Designing a nanobody against a MarR family regulator

The surface this nanobody covers is made of parts of two helices, neighbouring strands and the loops adjoining them, mixing greasy side chains, charged groups and exposed backbone. It belongs to the target, a DNA-binding MarR family transcriptional regulator from the Bacteroidota/Chlorobiota group.

Target sequence: MKEILPHIDKLLENKYRLAIMAALMKKPGLTFNEIKDALGLTDGNLSSNTILLEERGYIETDKRFVGRRPLTTYRLTNKGYKAFAKHCEQLAKVISGQFSLDEGQSDSSQ

Starting nanobody: QVQLQESGGGLVQPGGSLRLSCAASGTTEPIFNMGWYRQAPGKERELVASINIFGNTEYAESVEGRFTISRDNVKNTLYLQMNSLKPEDTAMYYCRDSNGNSWGQGTQVTVSS

Predicted starting complex, target first:
């Protein structure tokens, strides 16, 4: 486990932030209400978590127009995409048992 | 350093079609999101369409059903097929990616009215 724990993303350990990132993997951009409705979040919960993700640079905002009205969309950055993929890779190692409880063990065998 | 080059704009009659291309160079890494934006005189730049690496798309309401975005992940090339063009589609068209904030020179689309 010592080889996995340092690579687990602290920000993505939170289930709401993980779910927001997963939703943004499915579409190039989603509005606040689209994310809220898809995940069943409150306004405050979604707002606080999108702020944290944006501060880390994992997501960004853009505008989509409905007629003349601008509508904010949230989008995954390339940094966010890489971080989400890496985080999921580490969890997959945990699920599959690809970790050591002995400090001397390596990933390669001879 | 990603470099973006738009092409394929021109002058077309209402109801006509154009296909825009955007070649991305200077990277070998996957680009998650790519998109087309447009800016008409006196207006803010707006998203027209975007597509992620898995092929999922987003369209502005004003172009949905008329425009089709696509990408070639091997060439890192973005396309926009524009059908049933209207005078309101007249604008400078730009491509953008999710790696950075570089904007190209754009390509002008003019639909005669």
């Amino acid at each position: 486990m010592k080889e996995i724990l340092p690579h687990i993303d602290k920000l993505l350990e939170n289930k709401y932030r993980l779910a927001i990132m997963a939703a943004l993997m499915k579409k190039p951009g989603l509005t606040f209400n689209e994310i809220k409705d898809a995940l069943g979040l409150t306004d405050g919960n979604l707002s606080s978590n999108t702020i944290l993700l944006e501060e880390r640079g994992y997501i960004e905002t853009d505008k989509r127009f409905v007629g003349r009205r601008p509508l904010t969309t949230y989008r995954l950055t390339n940094k966010g995409y890489k971080a989400f993929a890496k985080h999921c890779e580490q969890l997959a190692k945990v699920i599959s048992g690809q970790f050591s409880l002995d400090e001397g063990q390596s990933d390669s065998s001879q | 350093q990603v470099q973006l080059q738009e092409s394929g704009g021109g002058l077309v009659q209402p109801g006509g079609s154009l296909r825009l291309s955007c070649a991305a160079s200077g990277t070998t890494e996957p680009i998650f999101n790519m998109g087309w934006y447009r800016q008409a005189p006196g207006k803010e730049r707006e998203l027209v369409a975007s597509i992620n690496i898995f092929g999922n798309t987003e369209y502005a309401e004003s172009v949905e059903g008329r425009f089709t975005i696509s990408r070639d992940n091997v060439k890192n090339t973005l396309y926009l097929q524009m059908n049933s063009l209207k005078p309101e589609d007249t604008a400078m068209y730009y491509c953008r990616d999710s790696n950075g904030n570089s904007w190209g020179q754009g390509t002008q689309v003019t639909v005669s009215s």

Structures and outcomes alike are computed, not measured, with each binding change reflecting how a structure prediction model rates the variant's interface. Each variant is made from, and compared with, the best design so far, called the incumbent. Edited residues always belong to the binder, and numbering is sequential along each chain.

1. Phe32 in CDR1 rests against the target's Met25, Leu76 and Tyr81, and its backbone hydrogen-bonds to Asn78. In CDR2, Phe54 lies on the target's Met25 and Thr57 grazes Pro28. Phe32→Tyr, Phe54→Trp and Thr57→Phe: keep or toss? Toss; predicted binding worsens sharply, and the model cannot place the binder reliably. All three side chains grow, so crowding is a plausible cause.

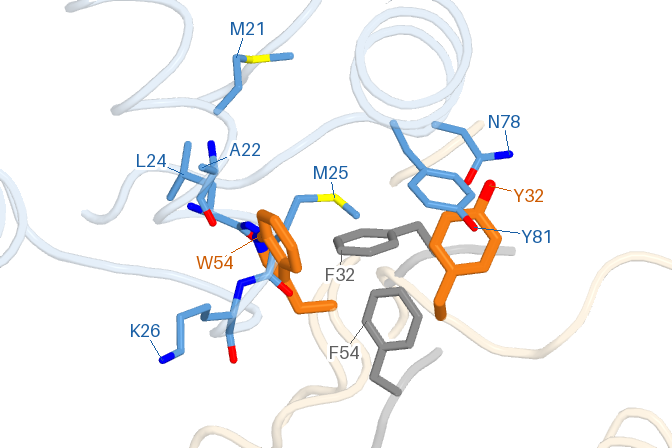
Phe32→Tyr and Phe54→Trp on the incumbent's pose near target Met25 and Tyr81, with old side chains gray, new ones orange and target residues blue. Throughout, dashed lines are the polar contacts of just the one model drawn; some don't hold up in repeat predictions, and the text doesn't count them.

2. Ser50 in CDR2 hydrogen-bonds to the target's Arg75, Phe54 lies on Met25, and Gly100 in CDR3 has no steady partner. Good or bad for binding: Ser50→Gly, Phe54→Leu and Gly100→Phe? Good, by prediction, and this variant becomes the incumbent. Phe100 settles against the target's Glu60, Arg75 and Thr77, while Gly50 only brushes Pro28 and Leu54 only brushes Met25. The binder's framework residues Tyr37 and Glu46 lose their contacts with the target's Asp62 and Phe65. A ring covering unused surface may outweigh these losses, though the edits are not tested separately.

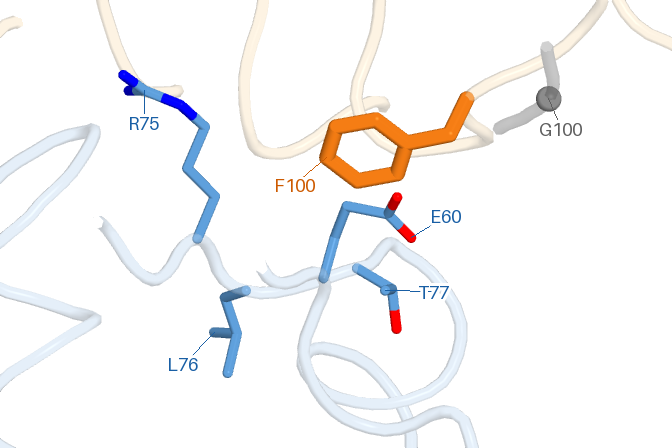
Gly100→Phe beside target Glu60, Arg75 and Thr77.

3. In CDR2, Gly50 sits at the edge of the target's Pro28, Asn52 hydrogen-bonds to Met25's backbone, and Glu58 leans on Pro28 while forming a salt bridge with Arg75. Are Gly50→Lys, Asn52→Val and Glu58→Trp harmful or helpful? Very harmful, the model suggests, and no dependable pose emerges. Valine's side chain cannot hydrogen-bond and tryptophan cannot form a salt bridge, so two polar links are probably forfeited.

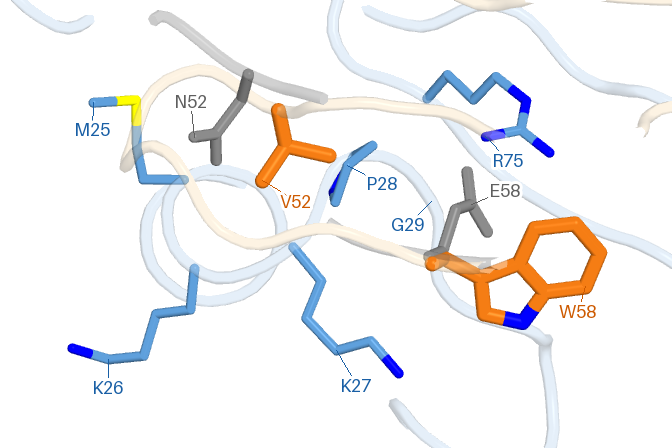
Asn52→Val and Glu58→Trp on the incumbent's pose near target Met25, Pro28 and Arg75.

4. Glu29 in CDR1 forms a salt bridge with the target's Lys82. Ser98 in CDR3 touches the target's Thr77 and hydrogen-bonds twice to Asn78, once backbone to backbone, while Phe100 covers Glu60, Arg75 and Thr77. Any binding penalty from Glu29→Ser, Ser98→Pro and Phe100→Tyr? Yes, a large predicted penalty, with the binder's placement left uncertain. Serine lacks glutamate's charge, and proline has neither a hydroxyl nor a backbone NH, so lost polar links may be responsible.

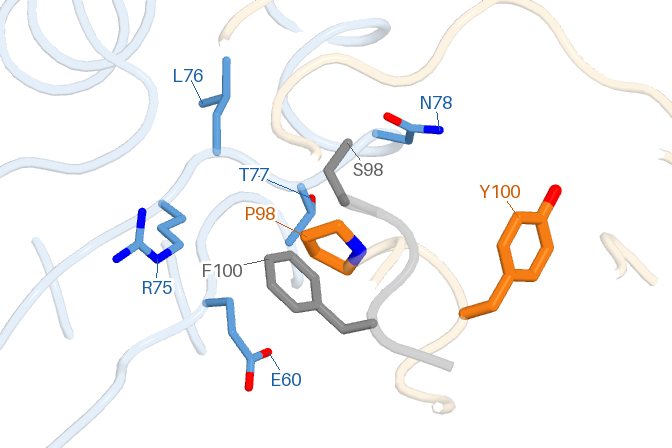
Ser98→Pro and Phe100→Tyr on the incumbent's pose near target Glu60, Thr77 and Asn78.

5. Asn33 in CDR1 rests on the target's Pro28 and hydrogen-bonds to the backbones of Pro28 and Leu76. Glu29 pairs with the target's Lys82, and Ser98 holds Asn78. How do Glu29→Asp, Asn33→Ile and Ser98→Tyr affect affinity? Computed affinity falls steeply, and no pose is convincing. Aspartate keeps the charge but shortens the reach, isoleucine offers the target's backbone no polar partner, and tyrosine may be too large for serine's place.

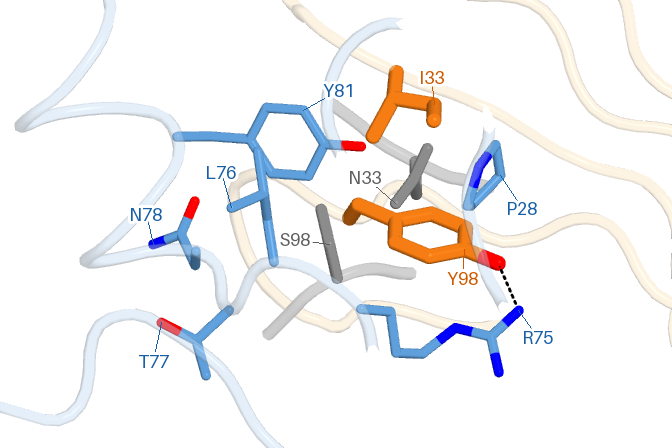
Ser98→Tyr and Asn33→Ile near target Pro28, Leu76 and Asn78.

6. Asn52 bonds to the backbone of the target's Met25, Asn56 in CDR2 lies against Lys26 and bonds to its backbone, and Phe100 covers Glu60, Arg75 and Thr77. Asn52→Gln, Asn56→Asp and Phe100→Lys: keep or toss? Toss; modelled binding is far worse, without a trustworthy pose. Glutamine may overshoot its partner, aspartate's side chain cannot donate a hydrogen bond, and lysine replaces a flat ring with a positive charge near the target's Arg75.

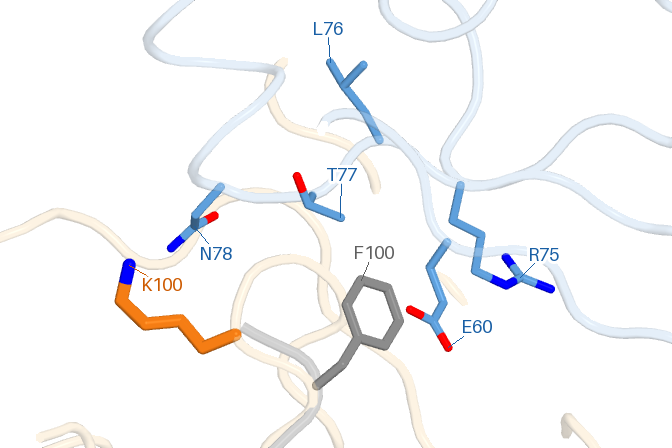
Phe100→Lys on the incumbent's pose near target Glu60, Arg75 and Thr77.

7. Asn33 links the backbones of the target's Pro28 and Leu76, Gly50 grazes Pro28, and Asn99 in CDR3 lies against Asn78 and hydrogen-bonds to it. Good or bad for binding: Asn33→His, Gly50→Arg and Asn99→Pro? Very bad, in the prediction, which finds no clear docking. Histidine may not reproduce asparagine's geometry, arginine adds considerable bulk, and proline could bend CDR3 away from the target's Asn78.

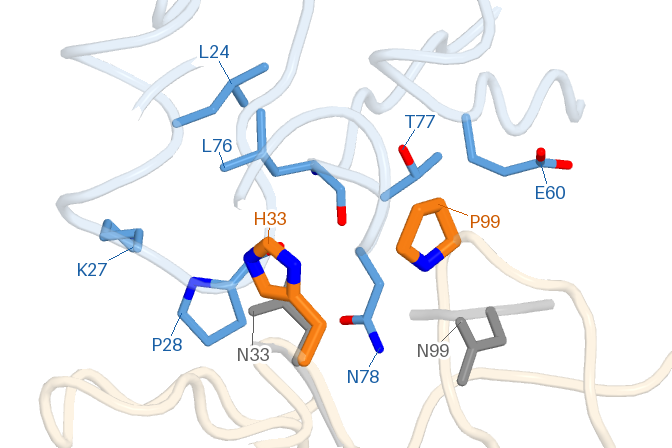
Asn33→His and Asn99→Pro on the incumbent's pose near target Pro28, Leu76 and Asn78.

8. In CDR1, Ile31 only skims the target's Asn78, whereas Phe32 nestles among Met25, Leu76 and Tyr81. Are Ile31→Met and Phe32→Ser harmful or helpful? Strongly harmful, as modelled, and the pose becomes unreliable. Losing the ring is the likelier cause, since a small polar serine would leave that hydrophobic patch uncovered, but the methionine cannot be ruled out.

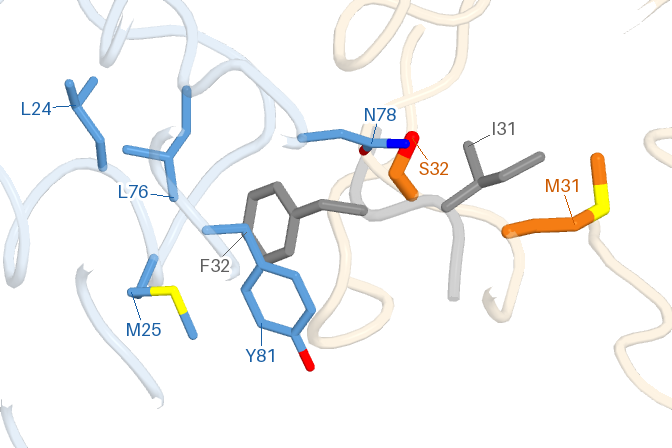
Phe32→Ser and Ile31→Met on the incumbent's pose near target Met25, Leu76 and Tyr81.

9. Asn33 bonds to the target's backbone at Pro28 and Leu76, Asn99 bonds to Asn78, and Phe100 lies across Glu60, Arg75 and Thr77. Any binding penalty from Asn33→Glu, Asn99→Tyr and Phe100→Ile? Yes, a heavy one is predicted, and the model settles on no firm arrangement. Glutamate may put an unpaired charge against the target's backbone, while branched isoleucine is an imperfect substitute for a flat ring.

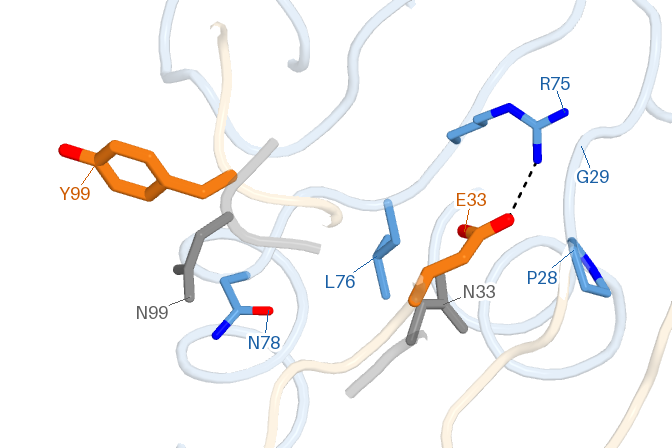
Asn33→Glu and Asn99→Tyr near target Pro28, Leu76 and Asn78.

10. Three binder residues meet the target's Pro28: Asn33 bonds to its backbone, Ile51 in CDR2 brushes it, and Glu58 leans on it while pairing with Arg75. What do Asn33→Asp, Ile51→Leu and Glu58→Asp do to affinity? Expected affinity drops greatly, leaving the pose in doubt. The edits look conservative, yet Asp33 lacks the amide's hydrogen-bond donor and Asp58 may fall short of the target's Arg75.

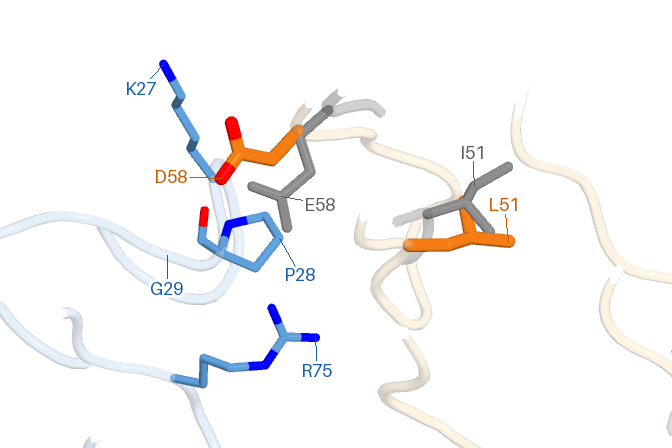
Glu58→Asp and Ile51→Leu near target Pro28 and Arg75.

11. Pro30 in CDR1 lightly touches the target's Asn78 and Tyr81, Asn99 bonds to Asn78, and Phe100 covers Glu60, Arg75 and Thr77. Pro30→Phe, Asn99→Ser and Phe100→Tyr: keep or toss? Toss; predicted binding is much poorer, with no credible pose. Proline restricts a loop's shape, so replacing it may unsettle CDR1, and the shorter Ser99 may lose touch with the target's Asn78.

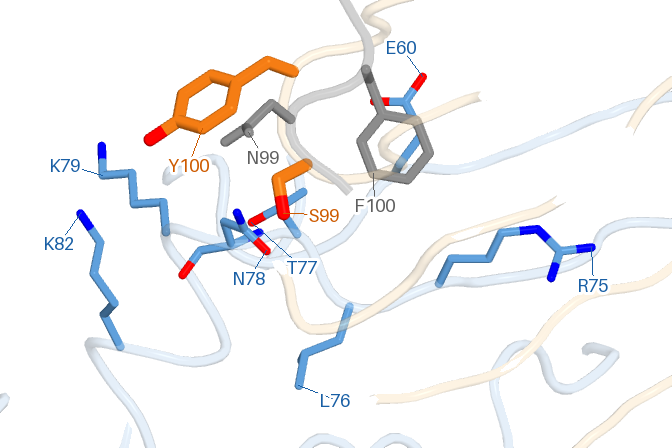
Phe100→Tyr and Asn99→Ser on the incumbent's pose near target Glu60, Thr77 and Asn78.

12. Pro30 and Ile31 both skim the target's Asn78, and Pro30 also brushes Tyr81. Good or bad for binding: Pro30→Leu and Ile31→Val? Bad; computed binding declines, though a pose survives. Both new residues just reach the target's Asn78, but the binder's Ser98 loses both hydrogen bonds to it, and Asn33 loses its bond to Pro28's backbone. The framework contacts with the target's Asp62 and Phe65 return. Reshaping CDR1 seems to shift the binder, trading central hydrogen bonds for less useful contacts.

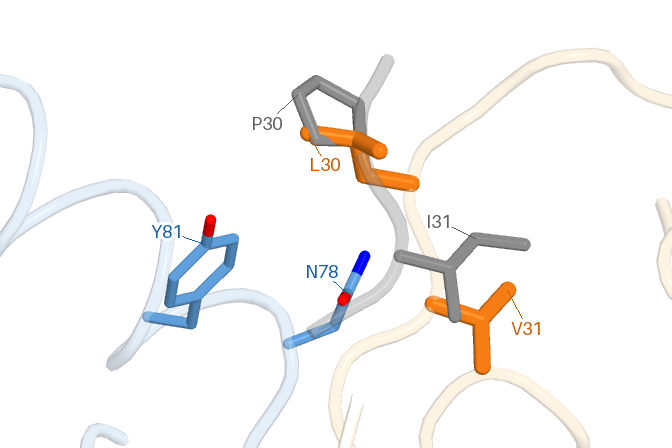
Pro30→Leu and Ile31→Val near target Asn78 and Tyr81.

13. Asn33 bonds to the target's backbone at Pro28 and Leu76, Asn52 does so at Met25, and Ser98 holds Asn78. Are Asn33→Leu, Asn52→Thr and Ser98→Gly harmful or helpful? Severely harmful, according to the model, which cannot dock the variant with assurance. All three loops are probably weakened: leucine has no polar tip, threonine has less reach, and glycine drops the hydroxyl while adding flexibility.

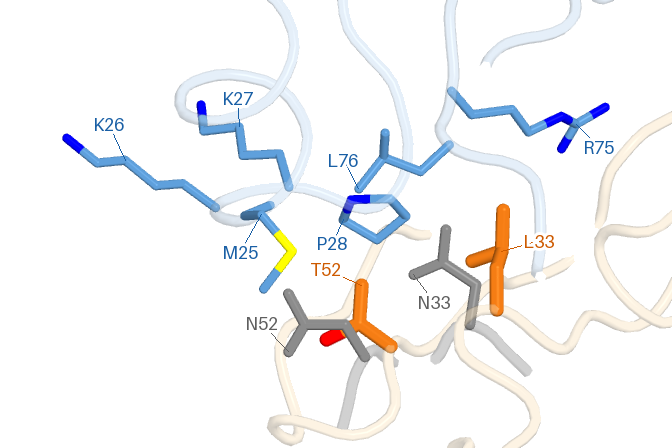
Asn33→Leu and Asn52→Thr near target Met25, Pro28 and Leu76.

14. Phe32 sits among the target's Met25, Leu76 and Tyr81, Gly50 grazes Pro28, and Ser98 lies against Thr77 while bonding to Asn78. Any binding penalty from Phe32→Tyr, Gly50→Ser and Ser98→Thr? Yes, a steep computed penalty, and no secure pose. Ser50 merely restores the starting residue, so suspicion falls more on the other two edits. An extra hydroxyl at 32 or methyl at 98 may be more than a snug site can take.

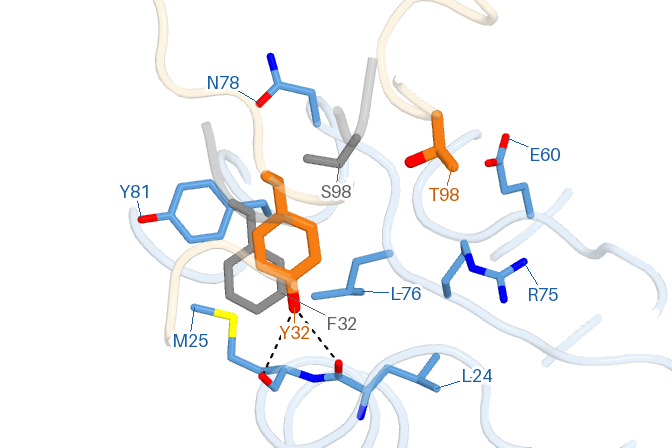
Phe32→Tyr and Ser98→Thr near target Met25, Asn78 and Tyr81.

15. Glu29 pairs with the target's Lys82, Ile31 skims Asn78, and Asn52 bonds to Met25's backbone. How does affinity respond to Glu29→Tyr, Ile31→Thr and Asn52→Val? Predicted affinity decreases sharply, and the docking is unresolved. The variant gives up both the charge and the amide that serve these two target helices, and either loss could matter.

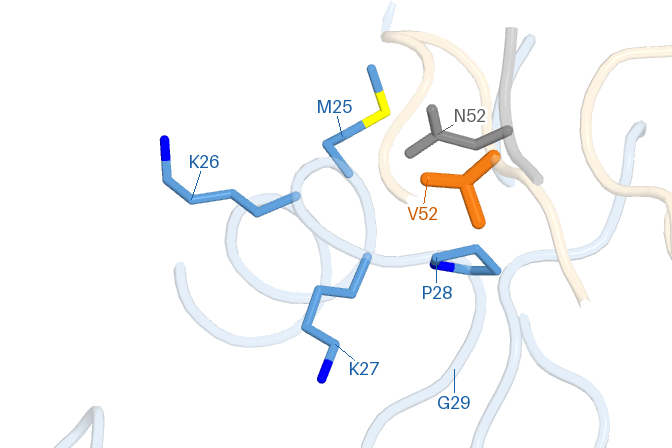
Asn52→Val on the incumbent's pose near target Met25, Lys26 and Pro28.

16. Ile51 has only a glancing contact with the target's Pro28, while Ser98 fits against Thr77 and bonds twice to Asn78. Ile51→Val and Ser98→Asn: keep or toss? Toss; modelled binding deteriorates badly, and no pose stands out. Asparagine is polar too, but may not fit where the two backbones meet. Trimming Ile51 could also disturb the binder's own packing.

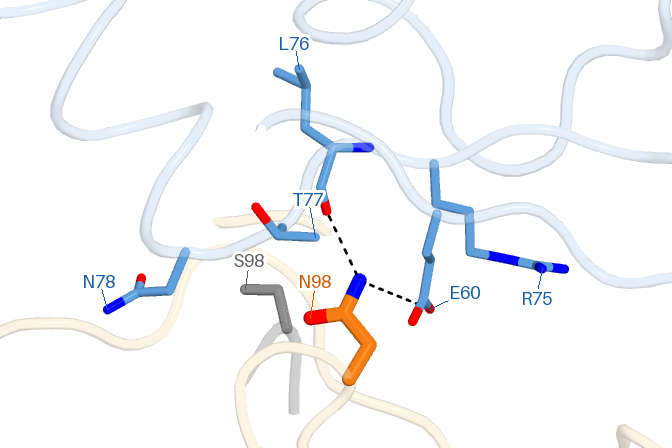
Ser98→Asn near target Thr77 and Asn78.

17. Pro30 brushes the target's Asn78 and Tyr81, Asn52 bonds to Met25's backbone, and Phe100 covers Glu60, Arg75 and Thr77. Good or bad for binding: Pro30→Gln, Asn52→Asp and Phe100→Tyr? Very bad, by prediction, with no well-defined complex. Backbone carbonyls near a helix end suit a hydrogen-bond donor, so aspartate at 52 may be repelled. Losing the proline may also loosen CDR1.

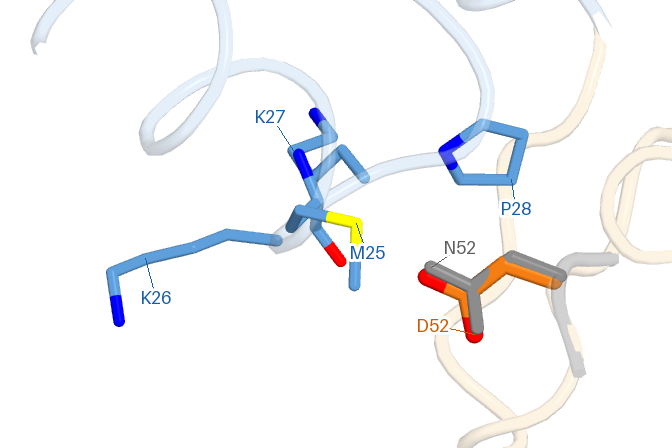
Asn52→Asp on the incumbent's pose near target Met25 and Lys26.

18. Ile31 skims the target's Asn78, Asn56 lies against Lys26 and bonds to its backbone, and Glu58 rests on Pro28 and pairs with Arg75. Are Ile31→Val, Asn56→Ser and Glu58→Lys harmful or helpful? Highly harmful, the computation suggests, and it yields no reliable placement. The charge reversal is the leading suspect, since Lys58 would face the target's positive Arg75.

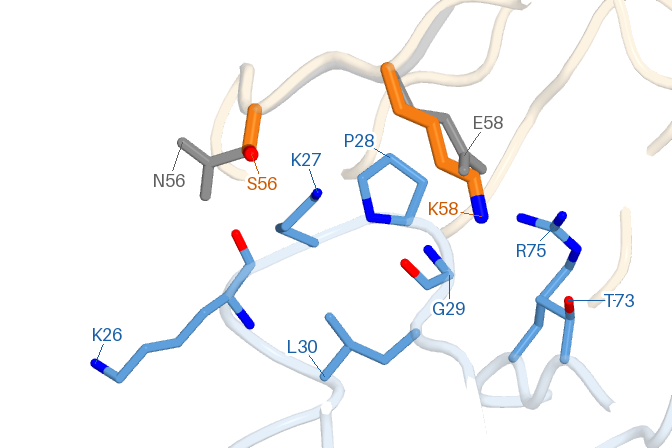
Asn56→Ser and Glu58→Lys on the incumbent's pose near target Lys26, Pro28 and Arg75.

19. Asn56 contacts both the target's Lys26 side chain region and its backbone, and Phe100 lies across Glu60, Arg75 and Thr77. Any binding penalty from Asn56→Ser and Phe100→Tyr? None; the prediction is a bonus, and this variant becomes the incumbent. Ser56 keeps the hydrogen bond to Lys26's backbone, and Tyr100 rests on Glu60 and Thr77 but no longer on Arg75. The binder's Pro30 gains a backbone hydrogen bond to the target's Asn78, while Asn99 loses its own. These contacts do not clearly explain the gain or say which edit earns it. Both edits appear earlier in variants that fare badly, which suggests their companions cause those losses.

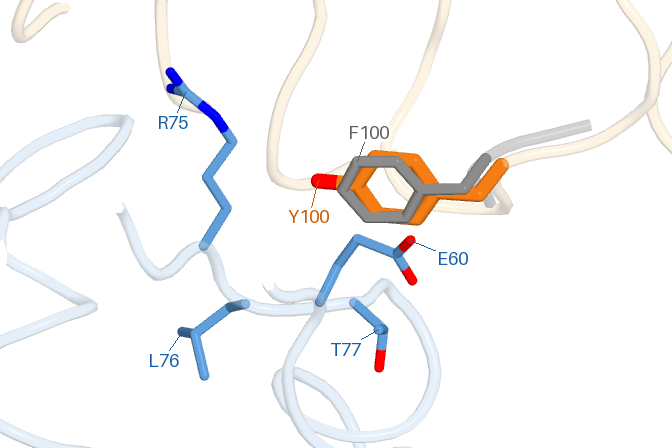
Phe100→Tyr beside target Glu60, Arg75 and Thr77.

The best design overall is variant 19, which differs from the start by Ser50→Gly, Phe54→Leu, Asn56→Ser and Gly100→Tyr. Its predicted binding is far better than the starting nanobody's, though the modelled interface is only moderately confident.

Final sequence: QVQLQESGGGLVQPGGSLRLSCAASGTTEPIFNMGWYRQAPGKERELVAGINILGSTEYAESVEGRFTISRDNVKNTLYLQMNSLKPEDTAMYYCRDSNYNSWGQGTQVTVSS

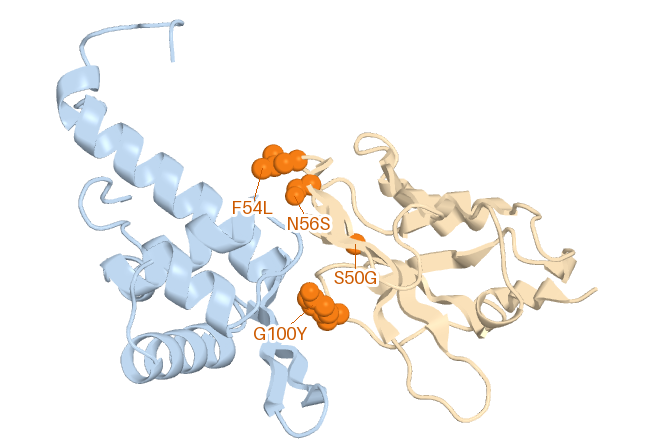
The whole final complex, with the target pale blue, the binder pale orange and side chains that differ from the start as orange spheres.

What does this target want from a binder? The predictions favor phenylalanine at binder position 32 for the target's Met25, Leu76 and Tyr81, and an aromatic ring at 100 for its Glu60 and Thr77. They favor compact, neutral hydrogen-bonding side chains against the target's backbone: Asn33 for Pro28 and Leu76, Asn52 for Met25, and serine or asparagine at 56 for Lys26. The target's Asn78 is a hub, met by the binder's Ser98 and Asn99 and by the backbones of Pro30 and Phe32. Glutamates at binder positions 29 and 58 complement the target's Lys82 and Arg75.

The predictions disfavor bulky positive residues at binder position 50, shortening or removing either glutamate, and replacing Pro30, Phe32, Asn33, Asn52 or Ser98, even with close relatives. Because every variant combines edits, these preferences are inferred from patterns and not established for any single residue.